Nanobody design against SdhE

The target is the FAD assembly factor SdhE from Piscirickettsiaceae.

Target sequence: MQIPDSSLSPFDIWRKRTLFACKRGNIETELLLLAFIQQLNPITNDQQRLIDAFLNENEQDLFHWLIKPIKSPRLAHHSQAPQNYHGLISEIQQVYLKIQ

Starting nanobody, numbered sequentially along the chain: EVKLVESGGGLVQPGGSLRLSCAASGSISSFLSMGWYRQTPGKQRDLVADIRGGILINYGDSVKGRFTISRDNTKNTVYLQMNSLKPEDTAVYYCYGISVGFIHYWGQGTQVTVSS

A model of the two together, with the target as the first chain:
């Protein structure tokens, strides 16, 4: 049974919009972000705002923070992400490890 | 060894319809994305449609409203329903996929010809 959008929780509404906000030019980054958002359990509004800000970061930065360490772990001495994103990046990368 | 195998191409009159299928053969991980590109001689491959993360659907501008992509959730198979076909849709259609581990796969292609 399909549930209409008007009956969705605020988290479900945010998640639906955020899945669309994962669209970007680098397809590997997009796919990793989609996998993360799709499996995400309900989170606080502050955590939602952190994710929103993260998705608006520069595309090259997101690739270097998320994808490059997975593909080339010995090059992990690249510029680190802002400290407030370290936990989020770790959670996103953990999703990749589970889908392997 | 993993292969993407296309089927359903052929010759059709303008205004007609075709349905393309693409199935992964072999033992493989799940696909994160599957879709279709097409190519005419002398040109680069252009996106026709894809499904990303099993949920986000993208179409090339020239096929929106006429083509519908779908995926069988129980297997690594993707379909392209092509309606209201035009001569400019004539091309080799390639299945394309990205598996877990970000490995990219291309099919061998199937010819679609739209001609009166």
């Amino acid at each position: 049974m399909q549930i209409p959008d008007s009956s969705l929780s605020p988290f479900d509404i945010w998640r639906k919009r955020t899945l669309f906000a994962c669209k970007r030019g680098n397809i590997e980054t997009e796919l990793l972000l989609l996998a993360f958002i799709q499996q995400l359990n309900p989170i606080t509004n502050d955590q939602q705002r952190l994710i929103d800000a993260f998705l608006n970061e520069n595309e090259q930065d997101l690739f270097h923070w998320l994808i490059k360490p997975i593909k080339s772990p010995r090059l992990a001495h690249h510029s680190q992400a802002p400290q407030n994103y370290h936990g989020l990046i770790s959670e996103i990368q953990q999703v990749y490890l589970k889908i392997q | 060894e993993v292969k993407l195998v296309e089927s359903g191409g052929g010759l059709v009159q303008p205004g007609g319809s075709l349905r393309l299928s693409c199935a992964a053969s072999g033992s493989i991980s799940s696909f994160l994305s599957m879709g279709w590109y097409r190519q005419t001689p002398g040109k680069q491959r252009d996106l026709v449609a894809d499904i990303r993360g099993g949920i986000l659907i993208n179409y090339g501008d020239s096929v929106k409203g006429r083509f519908t992509i779908s995926r069988d959730n129980t297997k690594n198979t993707v379909y392209l329903q092509m309606n209201s076909l035009k001569p400019e849709d004539t091309a080799v259609y390639y299945c394309y996929g990205i598996s877990v581990g970000f490995i990219h796969y291309w099919g061998q292609g199937t010819q679609v010809t739209v001609s009166s």

All structures and outcomes here were computed rather than measured, and real binding may differ.

1. The binder replacement L56F, in CDR2, left the modelled interface about as good as before. The leucine had rested against target K23 and L34, and the larger ring also reached L19 and F20. However, binder N58 lost its hydrogen bond to target K23, and binder R52 its packing against E30, which may have cancelled the gain. The starting design remained the running best.

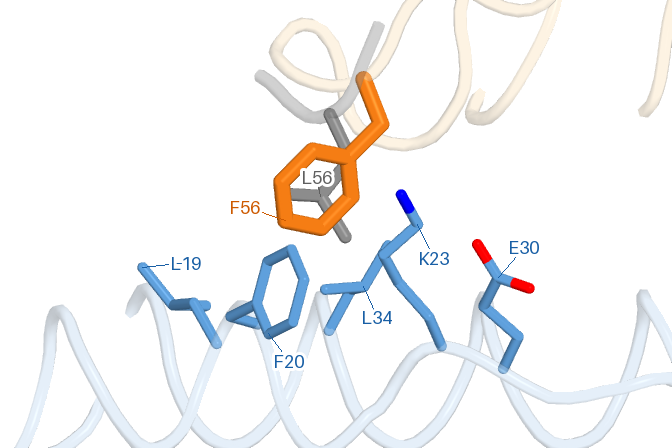
L56F beside target L19, F20, K23, E30 and L34, with the old side chain gray, the new one orange and the target's residues blue. Here and below, any dashes link polar atoms that lie close in one sampled model; the text goes by what most predictions agree on, which may be fewer bonds.

2. Together, G53V and I55V in CDR2 were predicted to boost binding. G53 had only grazed target L31, L34 and Q38, whereas valine settled against the nonpolar helical surface of L31, L34 and A35. The shorter V55 kept target Q38 but gave up L19. Filling the space beside the glycine is a plausible explanation, although neither replacement was tested alone. Both were carried forward in the new running best.

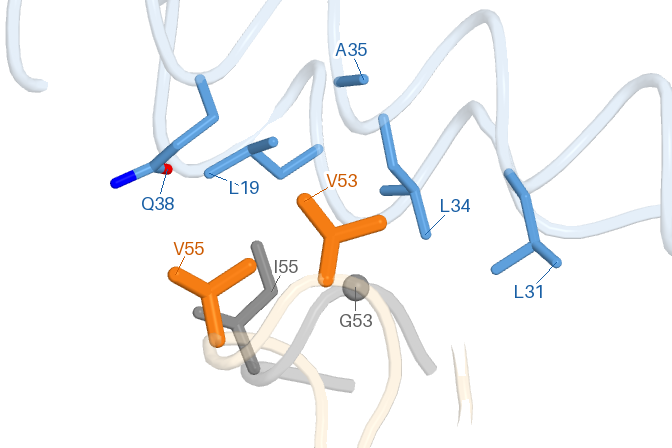
G53V and I55V with target L19, L31, L34, A35 and Q38.

3. With L32R in CDR1 and H104Y in CDR3, the modelled interface deteriorated sharply. Binder L32 had lain against target L31, and H104 had formed a hydrogen bond with target E28. The variant could not be placed reliably on the target, so there were no new contacts to show which replacement was responsible. It was set aside.

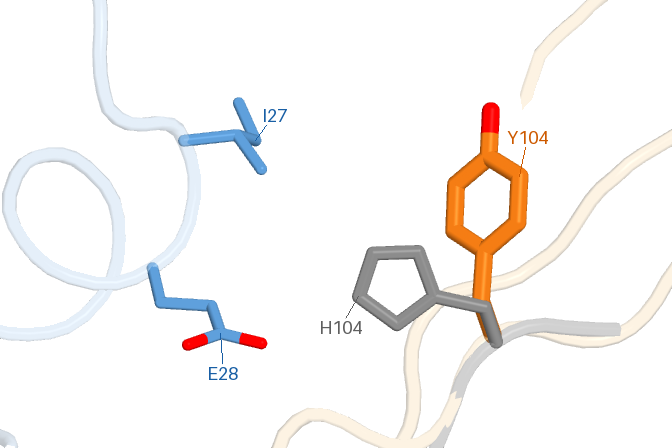
H104Y near target I27 and E28, with the variant laid onto the earlier design's pose.

4. Combining V53M and L56W in CDR2 with I98S in CDR3 was predicted to diminish binding greatly. Binder V53 had touched target L31, L34 and A35, L56 had touched K23 and L34, and I98 had covered I27 and L31. No dependable pose emerged. Extra bulk in CDR2 or a small polar serine over the hydrophobic patch could each have done harm, and the running best was unchanged.

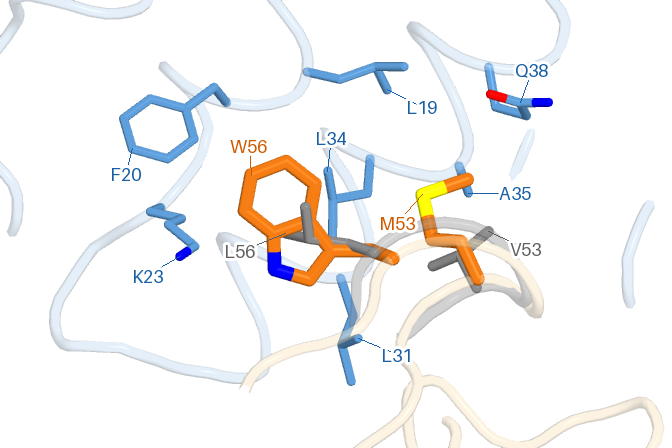
L56W and V53M overlaid on the earlier pose, among target L19, F20, K23, L31, L34, A35 and Q38.

5. L32S, L56A and F102Y, one in each CDR, made the modelled interface much worse and left the binder's position uncertain. Shortening the leucines removed nonpolar surface that had met target L31, K23 and L34. The tyrosine added a hydroxyl to a CDR3 ring that had nestled among target E28, I67, I70 and Y96. These effects could not be separated, and none of the replacements was kept.

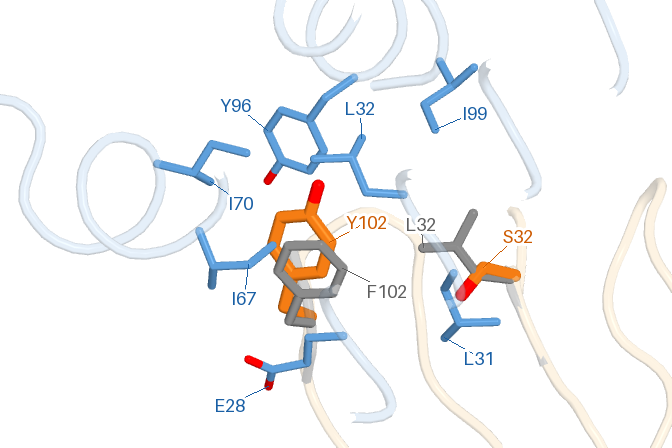
F102Y and L32S overlaid on the earlier pose, near target E28, L31, L32, I67, I70, Y96 and I99.

6. The pair L32E and V55I was predicted to diminish binding severely. Binder L32 had contacted target L31 and V55 had contacted Q38, but the variant had no trustworthy placement. Since isoleucine had occupied position 55 in the starting design, suspicion fell more on the negative charge introduced beside a target leucine, though this was only an inference. The variant was dropped.

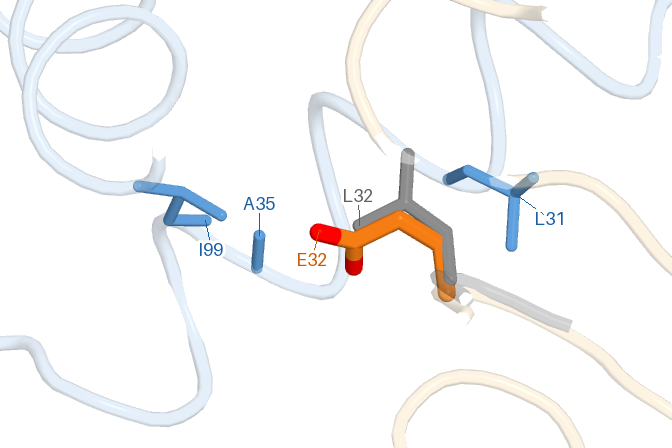
L32E with target L31, A35 and I99.

7. N58I in CDR2 and V100T in CDR3 made little difference to predicted binding. The isoleucine could not keep the hydrogen bond from binder N58 to target K23 and only brushed that lysine. Threonine, similar in shape to valine but more polar, traded packing against target I99 for glancing contact with Y96 and I99. Neither original interaction seemed essential in this design, and the running best stood.

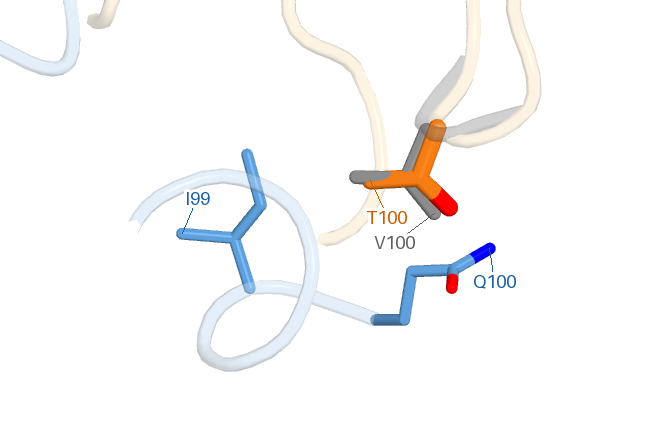
V100T beside target I99 and Q100.

8. On its own, H104Y left predicted binding essentially level. Tyrosine formed a hydrogen bond with target E28, as histidine had, while binder F102 lost contact with target I70. Either polar ring evidently suited the glutamate. This suggested that the setback in variant 3 involved L32R, alone or in combination. The running best retained H104.

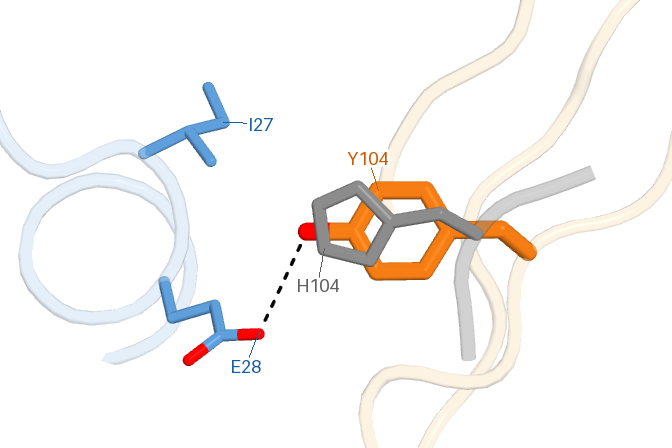
H104Y beside target I27 and E28.

9. When N58Q was paired with H104N, the modelled interface deteriorated greatly, and no credible pose remained. The original binder residues had formed hydrogen bonds with target K23 and E28, respectively. Both new amides could in principle do the same, but glutamine is longer than asparagine, and asparagine lacks histidine's ring. As variant 7 had tolerated losing the K23 bond, position 104 was the likelier cause. Neither replacement was adopted.

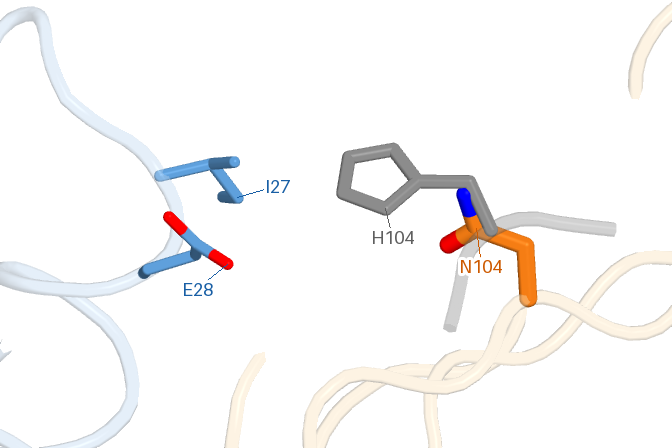
H104N near target I27 and E28.

10. L32R and S33A in CDR1, together with H104Y, were predicted to boost binding greatly. Where leucine had touched target L31, R32 reached the target's C-terminal end, lying against Y96 and I99 and forming hydrogen bonds with the backbone of Y96, L97 and I99. Arginine suits such a site, because carbonyls at the end of a helix are available to a long hydrogen-bond donor. A33 kept the serine's contact with target L31, and Y104 kept the bond to E28. Binder V100 shifted from target I99 to L97, while R52 lost its packing against E30 and N58 its bond to K23.

Only S33A distinguished this variant from variant 3, so alanine was decisive in this combination. It may have fitted against target L31 better than the polar serine, though the contacts did not show why the effect was so large. All three replacements entered the running best.

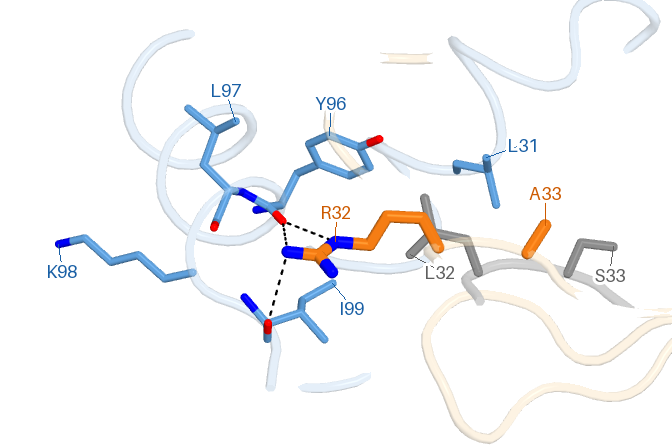
L32R and S33A with target L31, Y96, L97, K98 and I99.

11. V100R was predicted to diminish binding. Binder V100 had sat against target Y96 and L97, with a hydrogen bond from its backbone to Y96. Arginine lost these interactions and leaned on I99 instead. Binder N58 regained its bond to target K23, but V53 lost contact with L31. A compact side chain probably let CDR3 approach the helix end more closely than a long, charged one, and valine stayed.

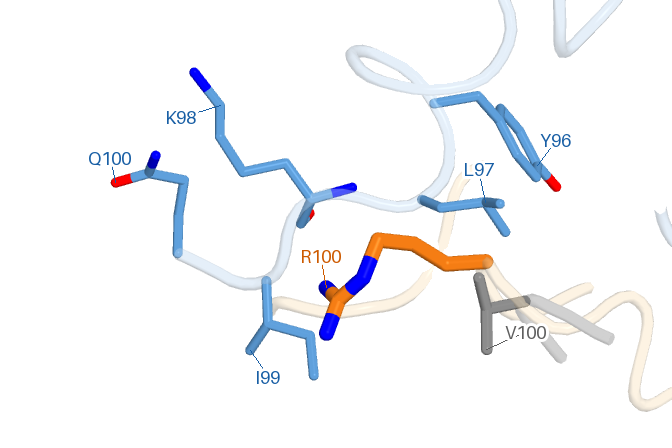
V100R alongside target Y96, L97, K98, I99 and Q100.

12. With Y104F alone, the modelled interface deteriorated drastically, and the binder could no longer be positioned with confidence. Phenylalanine preserved the ring but lacked the hydroxyl that had bonded to target E28. This pointed to that hydrogen bond as an important anchor, so the running best kept Y104.

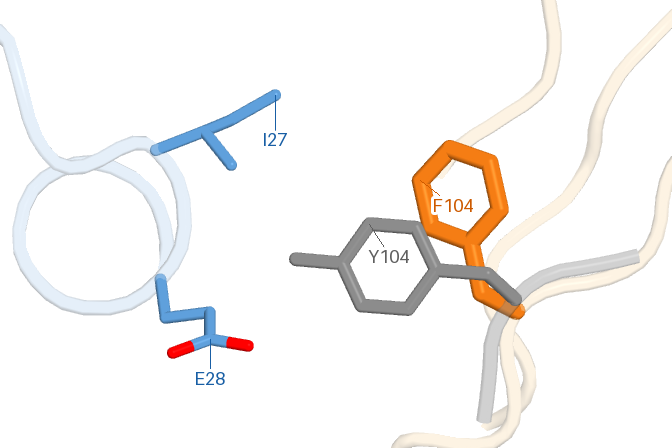
Y104F overlaid on the earlier pose, near target I27 and E28.

13. The replacements S29T, V53I and F102Y were together predicted to diminish binding greatly. Binder S29, in CDR1, had made no consistent target contact. V53 had fitted against target L31, L34, A35 and I99, and F102 among target E28, L32, I67, I70, K71 and Y96. The variant yielded no reliable pose and was discarded. F102Y had also featured in variant 5, hinting that its hydroxyl was unwelcome, but it was never isolated.

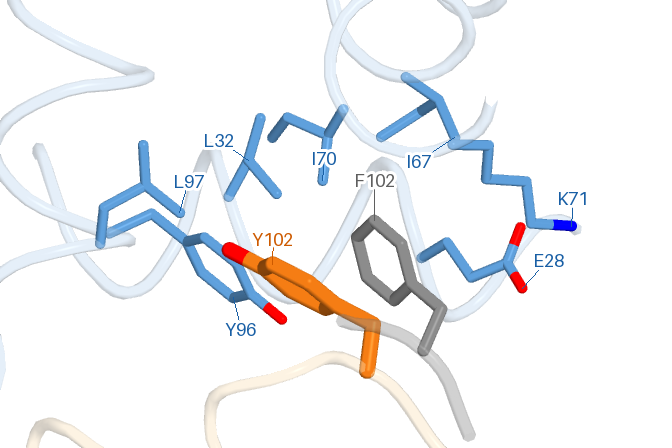
F102Y overlaid on the earlier pose, among target E28, L32, I67, I70, K71, Y96 and L97.

14. After I98D and V100P in CDR3, the modelled interface was far poorer, with no convincing placement. Binder I98 had covered target I27 and L31, an unfavorable setting for a charged aspartate. V100 had met target Y96 and L97 and bonded to Y96 through its backbone, which proline would constrain and deprive of its amide hydrogen. Either could explain the result, and both were rejected.

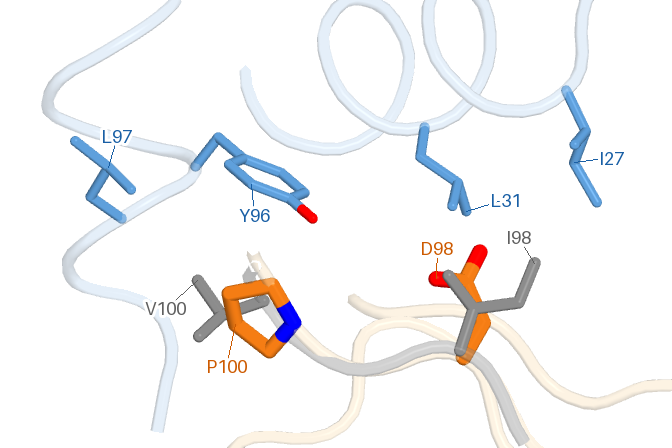
I98D and V100P overlaid on the earlier pose, with target I27, L31, Y96 and L97.

15. The modelled interface improved with M34I in CDR1. Neither methionine nor isoleucine made steady contact with the target, so the effect appeared indirect. Binder S30 gained contact with target I99, R32 with V95 and R52 with E30, while V53 lost L31. This position usually points into the nanobody's core, where a branched side chain may have adjusted how CDR1 was held. The variant became the running best.

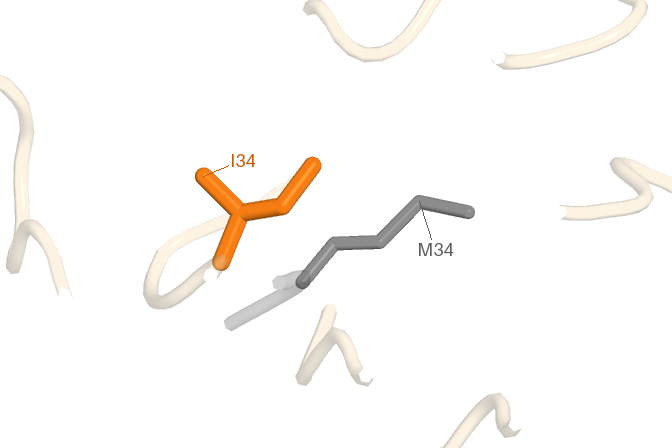
M34I in the binder, with no target residue close enough to be drawn.

16. D50E and V55I, both in CDR2, were predicted to diminish binding substantially. Binder D50 had skimmed target I27, and the longer glutamate found no consistent partner. I55 met target Q38 more fully than valine had, but binder V53 lost Q38, S30 lost I99 and R32 lost V95. The local gain thus came with losses in both CDR1 and CDR2, which could not be assigned to either replacement. The running best was retained.

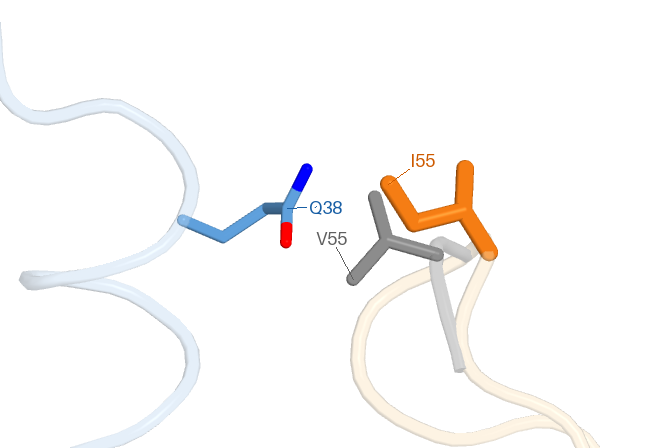
V55I beside target Q38, with the old binder laid onto the new pose.

17. F102R by itself caused the modelled interface to deteriorate severely. The phenylalanine had been lodged against target E28, I67 and Y96. Although arginine might have paired with the glutamate, no dependable pose was found. The site appeared to need a nonpolar ring more than a complementary charge, and F102 was kept.

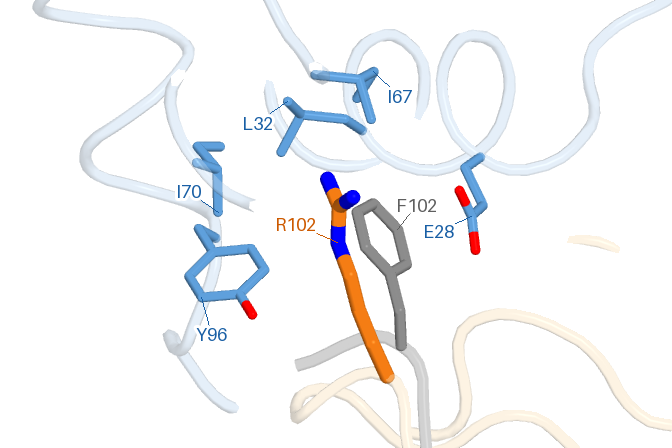
F102R overlaid on the earlier pose, among target E28, L32, I67, I70 and Y96.

18. Y104N was predicted to diminish binding greatly and left the pose unresolved. Asparagine can donate hydrogen bonds, but it may have been too short to reach target E28 as tyrosine had. With histidine and tyrosine accepted and phenylalanine disfavored, the position seemed to need both a ring's reach and a donor group. The replacement was not kept.

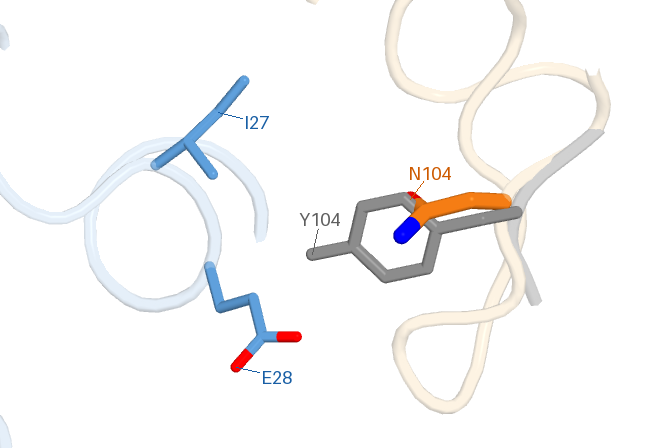
Y104N overlaid on the earlier pose, near target I27 and E28.

The best design overall was variant 15, carrying L32R, S33A, M34I, G53V, I55V and H104Y. Its modelled interface was confidently placed and far better than that of the starting design.

Final sequence: EVKLVESGGGLVQPGGSLRLSCAASGSISSFRAIGWYRQTPGKQRDLVADIRVGVLINYGDSVKGRFTISRDNTKNTVYLQMNSLKPEDTAVYYCYGISVGFIYYWGQGTQVTVSS

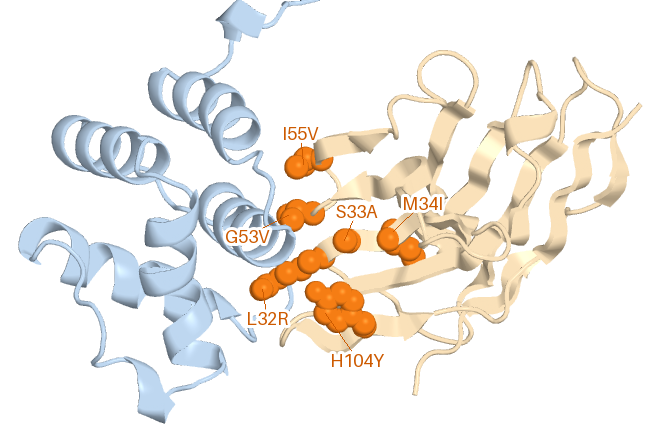
The whole final complex, with the target pale blue, the binder pale orange and the side chains that differ from the start as orange spheres.

The predictions favored nonpolar coverage of the target helix bearing I27, L31 and L34. Binder A33 and I98 covered L31, with I98 also on I27, while V53 and L56 met L34. Binder R52 lay along I27 and L31 and formed a salt bridge with target E30. At the target's C-terminal end, they favored R32, accompanied by A33, bonding to the backbone of V95, Y96 and K98 in the final model. Nearby, a compact V100 met target L97 and I99, and the G101 backbone bonded to Y96. Target E28, I67 and Y96 were best served by phenylalanine at binder 102, and E28 also by a hydrogen-bonding ring, tyrosine or histidine, at 104. Isoleucine at binder 34 helped without steady target contact.

The clearest things to avoid were arginine at binder 100 or 102, phenylalanine or asparagine at 104, and serine at 33 alongside R32. Polar residues at 98, tyrosine at 102 and side chains larger than valine at 53 were also disfavored, but only in combinations, so the evidence against them was weaker.